Q: What are the two sequences?

A: The target, a YfiR family protein from Burkholderiales: MSGTGATIAGLMTEPAAVMGLALSRRRPCRPLAGSAAWRRLAAWSASLLLMCCAAGASAQVAATPASAPTVDEAKAAHLHRFAGFVEWPAASFSSPDAPIVVGVVGSPSLHKDLSLVVAGRLVQNRAIQVVELSEPRQVAGVHMLMITRGAAKRASEWLAACKGQPVLTVTDIPQGLERGAALGFVETEGRLRFEASVPAAEGAGVRLSSRLLSLAERVVK

The starting 90-residue minibinder: MEITMRVYLDDDGIYMAQLRYYSGSESGMGGFHVDVLYYDKEKKEWLPLQLSDEKENEIWEIGMKIEKNNEEDKAEEAAEEIIDIIKSNQ

This is the structural model for those sequences.
Amino acid sequence: MSGTGATIAGLMTEPAAVMGLALSRRRPCRPLAGSAAWRRLAAWSASLLLMCCAAGASAQVAATPASAPTVDEAKAAHLHRFAGFVEWPAASFSSPDAPIVVGVVGSPSLHKDLSLVVAGRLVQNRAIQVVELSEPRQVAGVHMLMITRGAAKRASEWLAACKGQPVLTVTDIPQGLERGAALGFVETEGRLRFEASVPAAEGAGVRLSSRLLSLAERVVK
Amino acid sequence: MEITMRVYLDDDGIYMAQLRYYSGSESGMGGFHVDVLYYDKEKKEWLPLQLSDEKENEIWEIGMKIEKNNEEDKAEEAAEEIIDIIKSNQ
């Protein structure tokens, strides 16, 4: 998944605490990553100790582990993917090539992270255009609106401005669905999850795929 | 962090499905993160493999299902499924 966007290379120079590495060696595919053509002899005493302690015996090309994503990086990745599971009315696009417009309110960092994640990618054969918004009237022509906690004081104004327009509303403000948003981020045990409201999406004239709904922590129907 | 990998080799190259699991206590936002990579023999490094939007959506769903259902023990099966998606024709 593209949340971090990190290129991974060779980080496994650290002790072999990587738990899943050795498992790929038993596949019927040709062994990969240099079983190091291990010469058994020079390494077999040290390799045996390493195998016993590390649970991994393969001398494979190790990918560099990426850091865990920040909260905003994770939200950006989800917003990117949400766009692929939503149907907007055809009339909400000015042309077959018009972009999906995603508005971000109250978080310059999320605007930056989302812009990086969607750069150069197509969703439903459309580019994603990310815009930072400061006034509710700017939602005209927006397809997805992310109302962040930084906009909490005016959240009801933003939601009201989307009424009657085919805008999918998403928020990370607590109890976002109860506030009227169609999708709400929740953090549970340090993990990012989301909830969905079918009535809120349908009221906007936007359809959430059953595939997306199946991934939601909670679905209001 | 826990990592599950599956590597696939064919005439076109070397590919990896990598599932990274982070606990939420020490390393930022927890959960499963899926990377799809190819090995660039000239640069001697793994680089991100860009797939079609639908394949990337399918791969994202696999990771999210594991995340939603707390099915960490299914990461290896998921990595195999992701390799099959990488191999499939469009």

Q: Where do they meet?

A: The binder's first helix lies across target H78, F85, L212 and L215, flanked by R81, R121, R191 and R211. Its strands and a loop meet the target stretch from V61 to P69. All structures and binding effects here come from computation, not measurement. Each variant builds on the incumbent, the best design so far.

Q: Binder D53 forms a salt bridge with target R81 and touches V123. Does D53V weaken or strengthen predicted binding?

A: It weakens it. Valine rests against target R121 in a different pose, and losing the charge pair probably hurts.

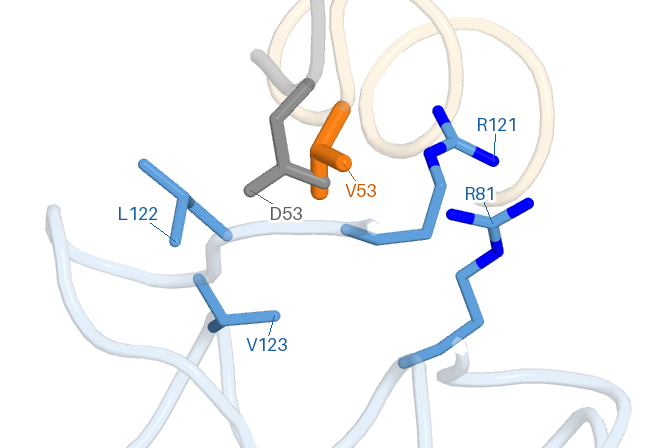
D53V near target R81, R121 and V123, with the old side chain gray, the new orange and target residues blue. Throughout, dashed lines are the polar contacts of just the one model drawn; the discussion ignores those that don't recur across predictions.

Q: Binder Y21 hydrogen-bonds to target R191, Y22 to the A66 and S67 backbone, and N57 to R81, while E61 pairs with R211. Does Y21E/Y22R/N57S/E61D do anything to modelled binding?

A: Yes, it weakens it greatly. No reliable pose emerges, so the cause is unclear.

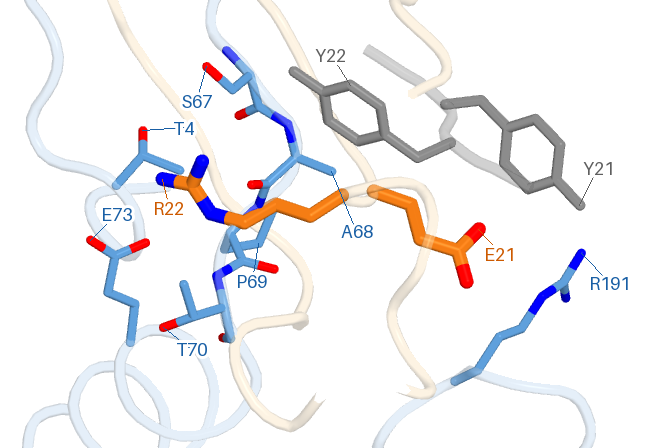
Y21E and Y22R laid onto the earlier pose, near target S67, P69 and R191.

Q: Binder L9 has no steady target contact, and E72 pairs with target R191. Is L9Q/E72Q predicted to bind less well than the incumbent?

A: No, better binding is predicted, making this the incumbent. Q9 stays clear of the target and Q72 only grazes R191, so the contacts don't explain the gain.

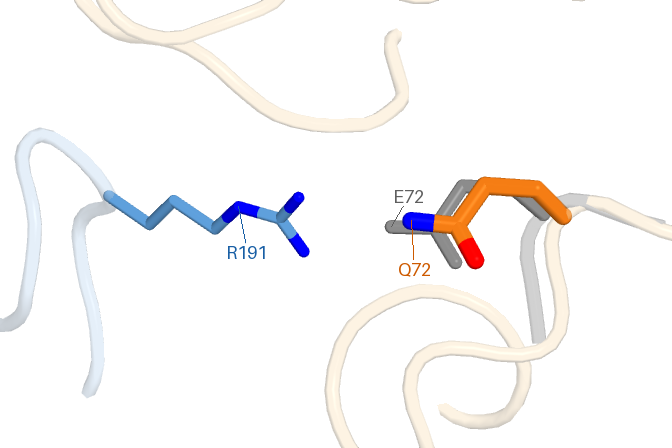
E72Q beside target R191.

Q: Binder K68 hydrogen-bonds to the backbone of target S214 and A216 and touches L215. Is K68P expected to bind worse than the incumbent?

A: Yes, the prediction is worse. Proline sits against target R191 as the pose shifts. It cannot donate those hydrogen bonds and may distort the helix end.

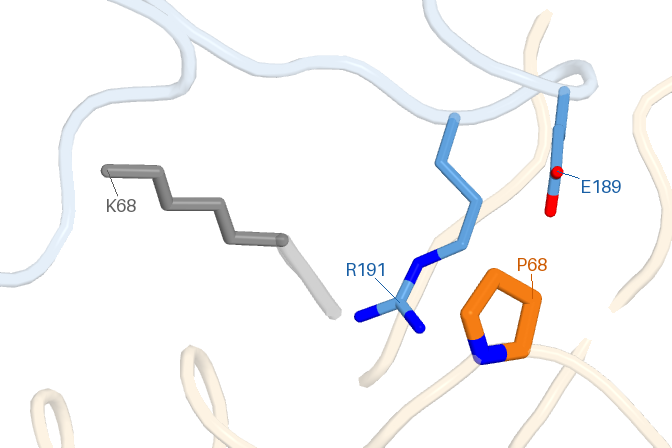
K68P near target E189 and R191.

Q: Binder E61 pairs with target R211 and touches F85 and L215. Is E61D predicted to weaken or strengthen binding?

A: To weaken it. Aspartate still touches R211, but without the salt bridge or the hydrophobic contacts. The same charge with shorter reach seems insufficient.

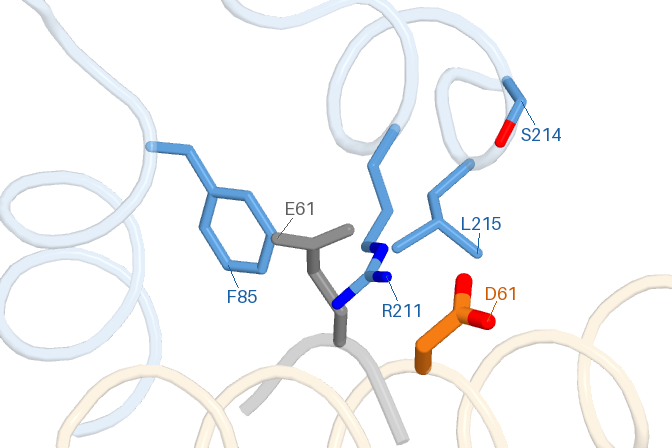
E61D among target F85, R211 and L215.

Q: Binder I14 lacks a steady target contact. Does I14D affect computed binding at all?

A: Yes, it weakens it. Aspartate just brushes target G3, which explains little. It may suit the binder's strand less well than isoleucine.

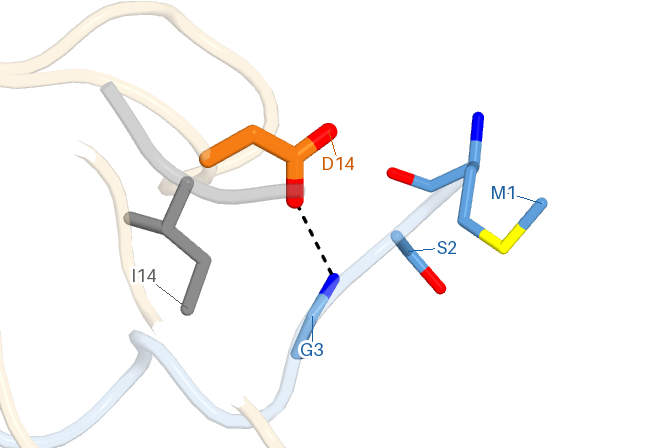
I14D near target M1, S2 and G3.

Q: Binder Y22 lies along target S67 to P69, bonding to the S67 backbone, and E61 pairs with R211. Is Y22R/E61N expected to bind less well?

A: Yes, it is predicted to bind more weakly. R22 keeps only target A68, while N61 touches F85 and R211 with no charge to offer. Either loss could matter.

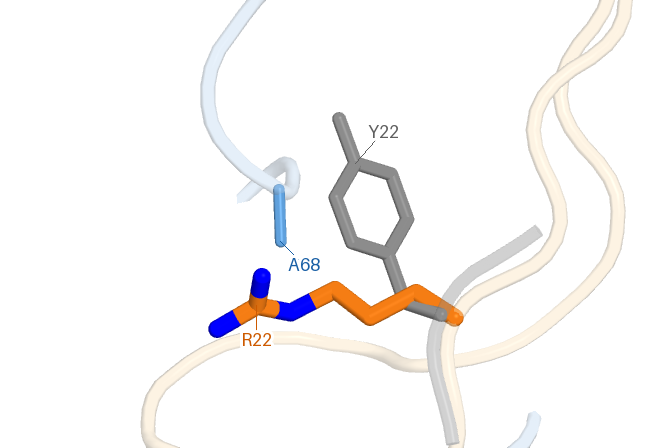
Y22R beside target A68.

Q: Binder G28 skims target A68 to T70, H33 touches P69, D53 now meets V123 and the Q124 backbone, and Q72 grazes R191. Is G28K/H33F/D53E/Q72E expected to bind worse?

A: No, it is predicted to bind better, and it becomes the incumbent. K28 hydrogen-bonds to the target A68 backbone, E72 regains the R191 salt bridge, and F33 and E53 keep their predecessors' contacts. The added bonds plausibly help, but no replacement can take sole credit.

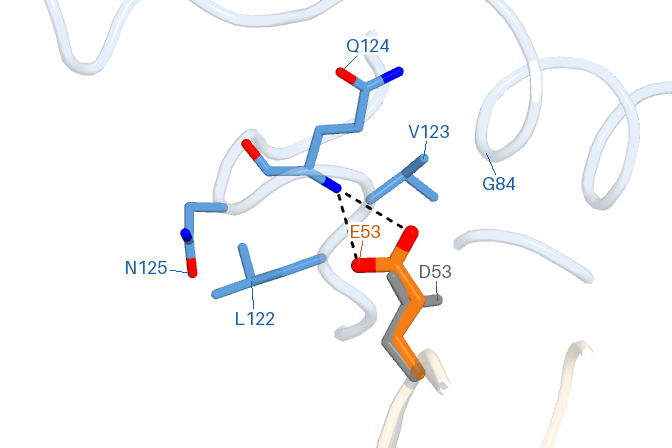
D53E near target V123 and Q124.

Q: Binder E56 forms salt bridges with target R81 and R121. Does E56K weaken or strengthen modelled binding?

A: It weakens it sharply. Lysine puts positive charge beside R121, probably trading attraction for repulsion, even though binder E53 picks up R81.

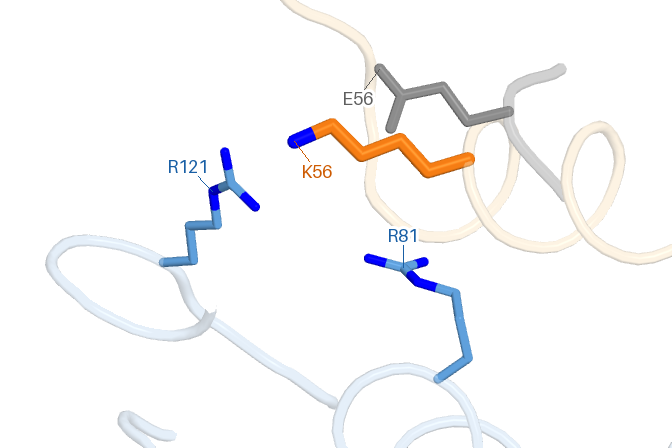
E56K beside target R81 and R121.

Q: Binder M5 makes no lasting target contact. Does M5L do anything to predicted binding?

A: Not really, it's neutral. Leucine is similarly hydrophobic and makes no lasting contact either.

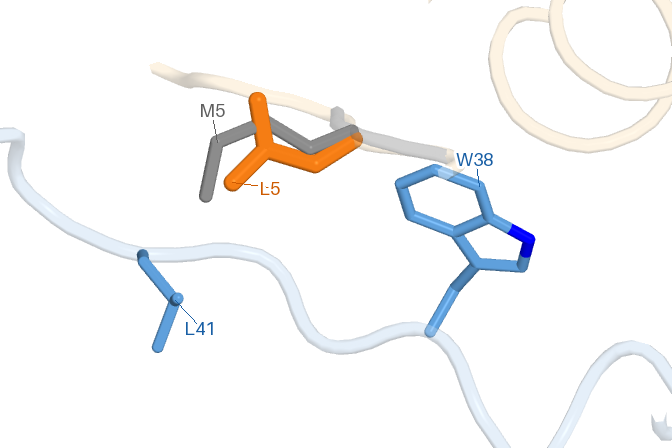
M5L with target W38 and L41.

Q: Binder D12, in a loop, also lacks a steady contact. Is D12S predicted to bind less well?

A: No, comparable binding is predicted. Serine stays off the target too, so this charge appears dispensable.

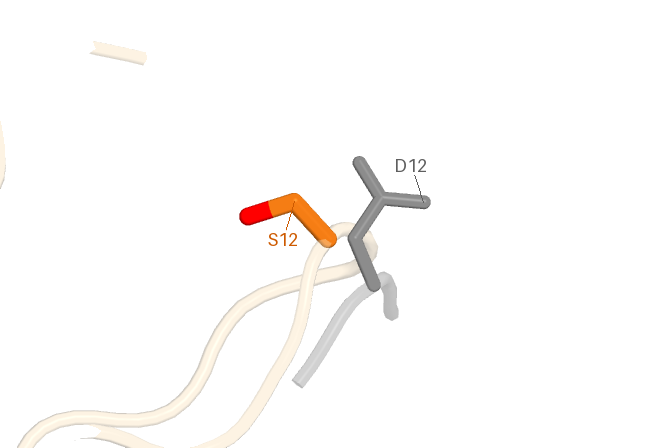
D12S, with no target residue close enough to draw.

Q: Binder Y22 bonds to the backbone of target A66 and A68, E61 pairs with R211, E67 pairs with R191 and R193, and I86 has no steady contact. Is Y22K/E61K/E67K/I86L expected to bind worse?

A: Yes, far worse by prediction. K22 hardly reaches target A68, K61 faces the like-charged R211, and L86 stays clear. K67 bonds to target H78 and the L192 backbone but loses the salt bridges. Added positive charge among arginines is a likely cause, though the effects are entangled.

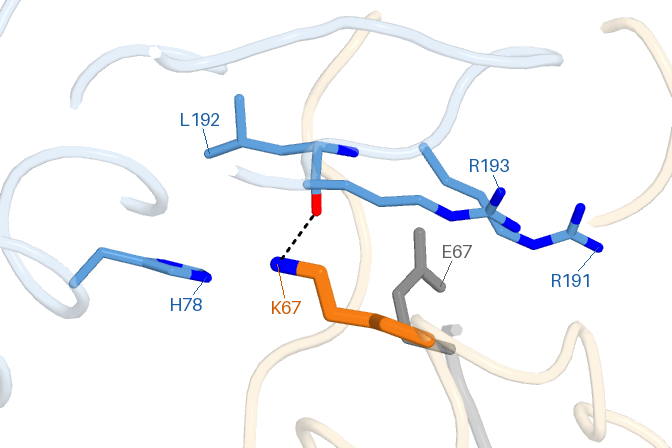
E67K among target H78, R191, L192 and R193.

Q: Binder D10 and Y38 lack steady contacts, G31 grazes target R191, and K68 bonds to the S214 and A216 backbone. Does D10M/G31W/Y38L/K68F weaken or strengthen computed binding?

A: It weakens it greatly. In a different pose, W31 meets target P69 and A74, F68 meets R191, and M10 and L38 remain uninvolved. Lysine's hydrogen bonds vanish, as with proline, though tryptophan's bulk could also contribute.

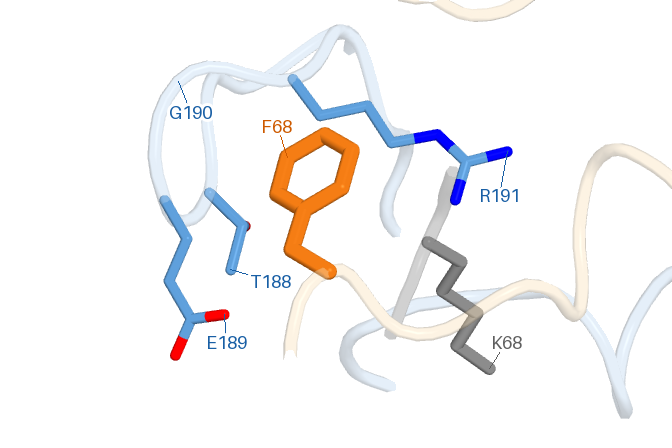
K68F near target E189, G190 and R191.

Q: Binder M5 is off the interface, while M64 rests against target H78, F194 and L215. Does M5W/M64V change predicted binding at all?

A: Not really, although the pose differs. W5 finds no steady contact and V64 keeps only L215, so a smaller hydrophobic residue seems tolerable, at least in this pairing.

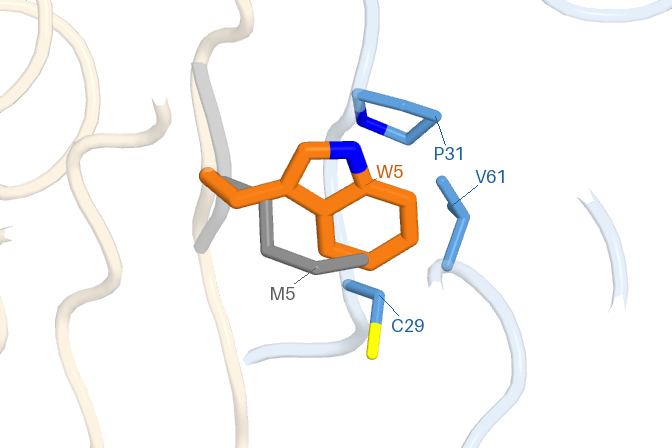
M5W with target C29, P31 and V61.

Q: Binder E58 only brushes target R211. Is E58N predicted to bind less well?

A: No, similar binding is expected. Asparagine hydrogen-bonds to R211, perhaps adding little where binder E54 and E61 already engage that arginine.

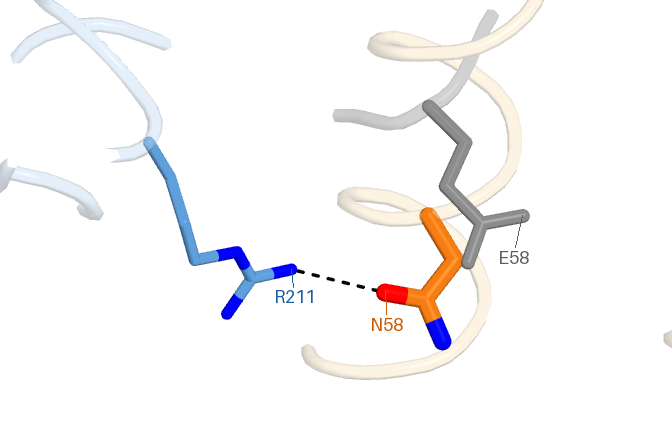
E58N beside target R211.

Q: Neither binder Q18 nor E45 holds a steady target contact. Is Q18M/E45D expected to bind worse?

A: No, it is predicted to bind about the same. M18 stays clear and D45 merely grazes target S47, so both seem peripheral.

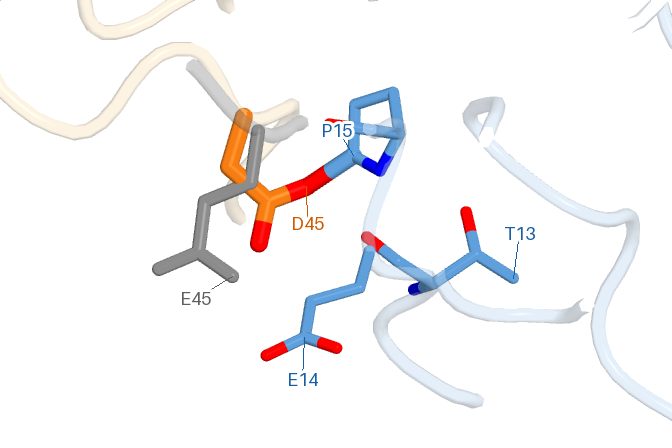
E45D with target T13, E14 and P15.

Q: Binder Y8, in the first strand, has no lasting target contact. Does Y8N weaken or strengthen modelled binding?

A: It weakens it, and the pose changes. Asparagine makes no lasting contact either, leaving the result unexplained, although the ring may support the binder's fold.

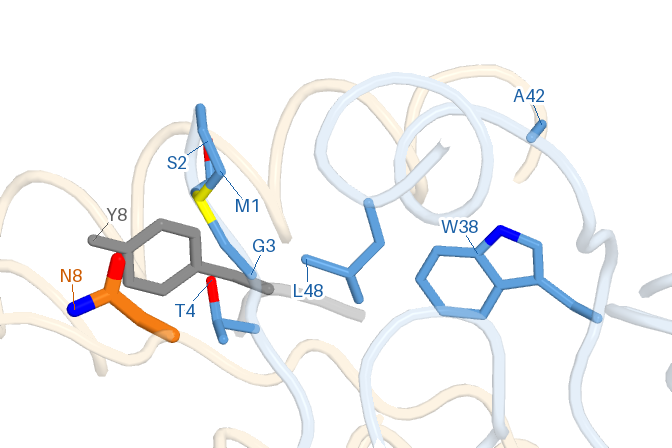
Y8N with target residues including M1, W38 and L48.

Q: Binder E67 pairs with target R191 and R193, and its backbone bonds to R193. Does E67H do anything to predicted binding?

A: Yes, it strengthens it, giving a new incumbent. Histidine rests against R191 and hydrogen-bonds to the L192 backbone, while its own backbone bonds to R191 and R193. Binder K68 gains a bond to target R193, and N70 one to E189. This network may outweigh the lost salt bridges.

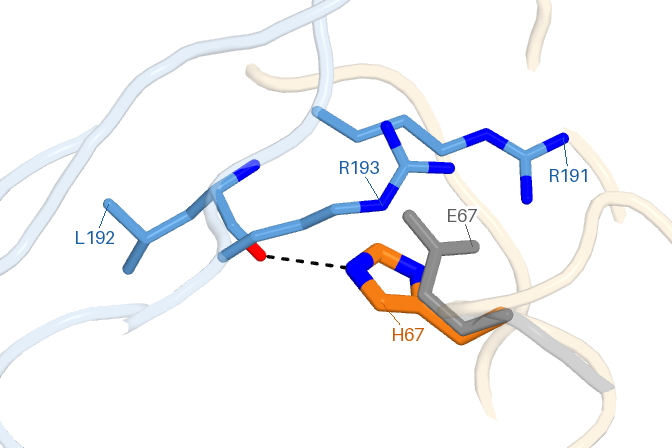
E67H beside target R191, L192 and R193.

Q: Which design is best overall?

A: The one carrying L9Q/G28K/H33F/D53E/E67H, with E72 restored. It has a confidently modelled interface and is predicted to bind far better than the start: MEITMRVYQDDDGIYMAQLRYYSGSESKMGGFFVDVLYYDKEKKEWLPLQLSEEKENEIWEIGMKIHKNNEEDKAEEAAEEIIDIIKSNQ

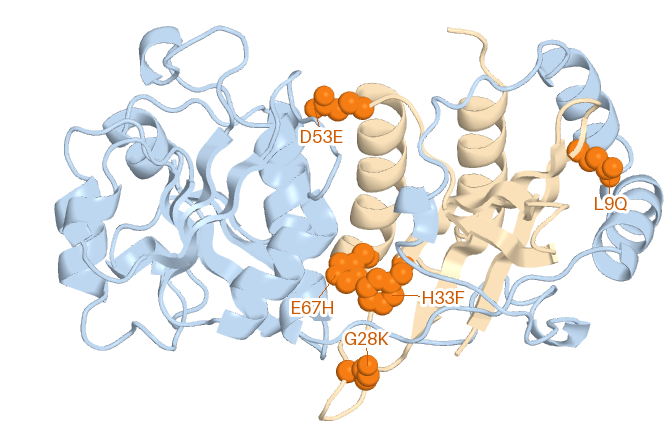
The final complex, with the target pale blue, the binder pale orange and side chains differing from the start as orange spheres.

Q: What does this target want from a binder?

A: The predictions favor acidic residues facing its arginines: binder E56 for R81 and R121, a full-length glutamate at 61 for R211, and an acid rather than valine at 53. They also favor hydrogen bonds to target backbone, from lysine at binder 68 and histidine at 67, where charge pairing is not essential.

Binder W60 and M64 cover the hydrophobic patch around target L215, although W60 is never varied and 64 appears to tolerate valine. Binder Y22, K28, M29 and F33 hold the stretch around target A68 and P69, with their individual contributions unresolved.

The predictions argue against lysine at binder 56 and probably 61, and against proline at 68. They also disfavor small polar replacements for binder Y8 and I14, even though neither steadily touches the target.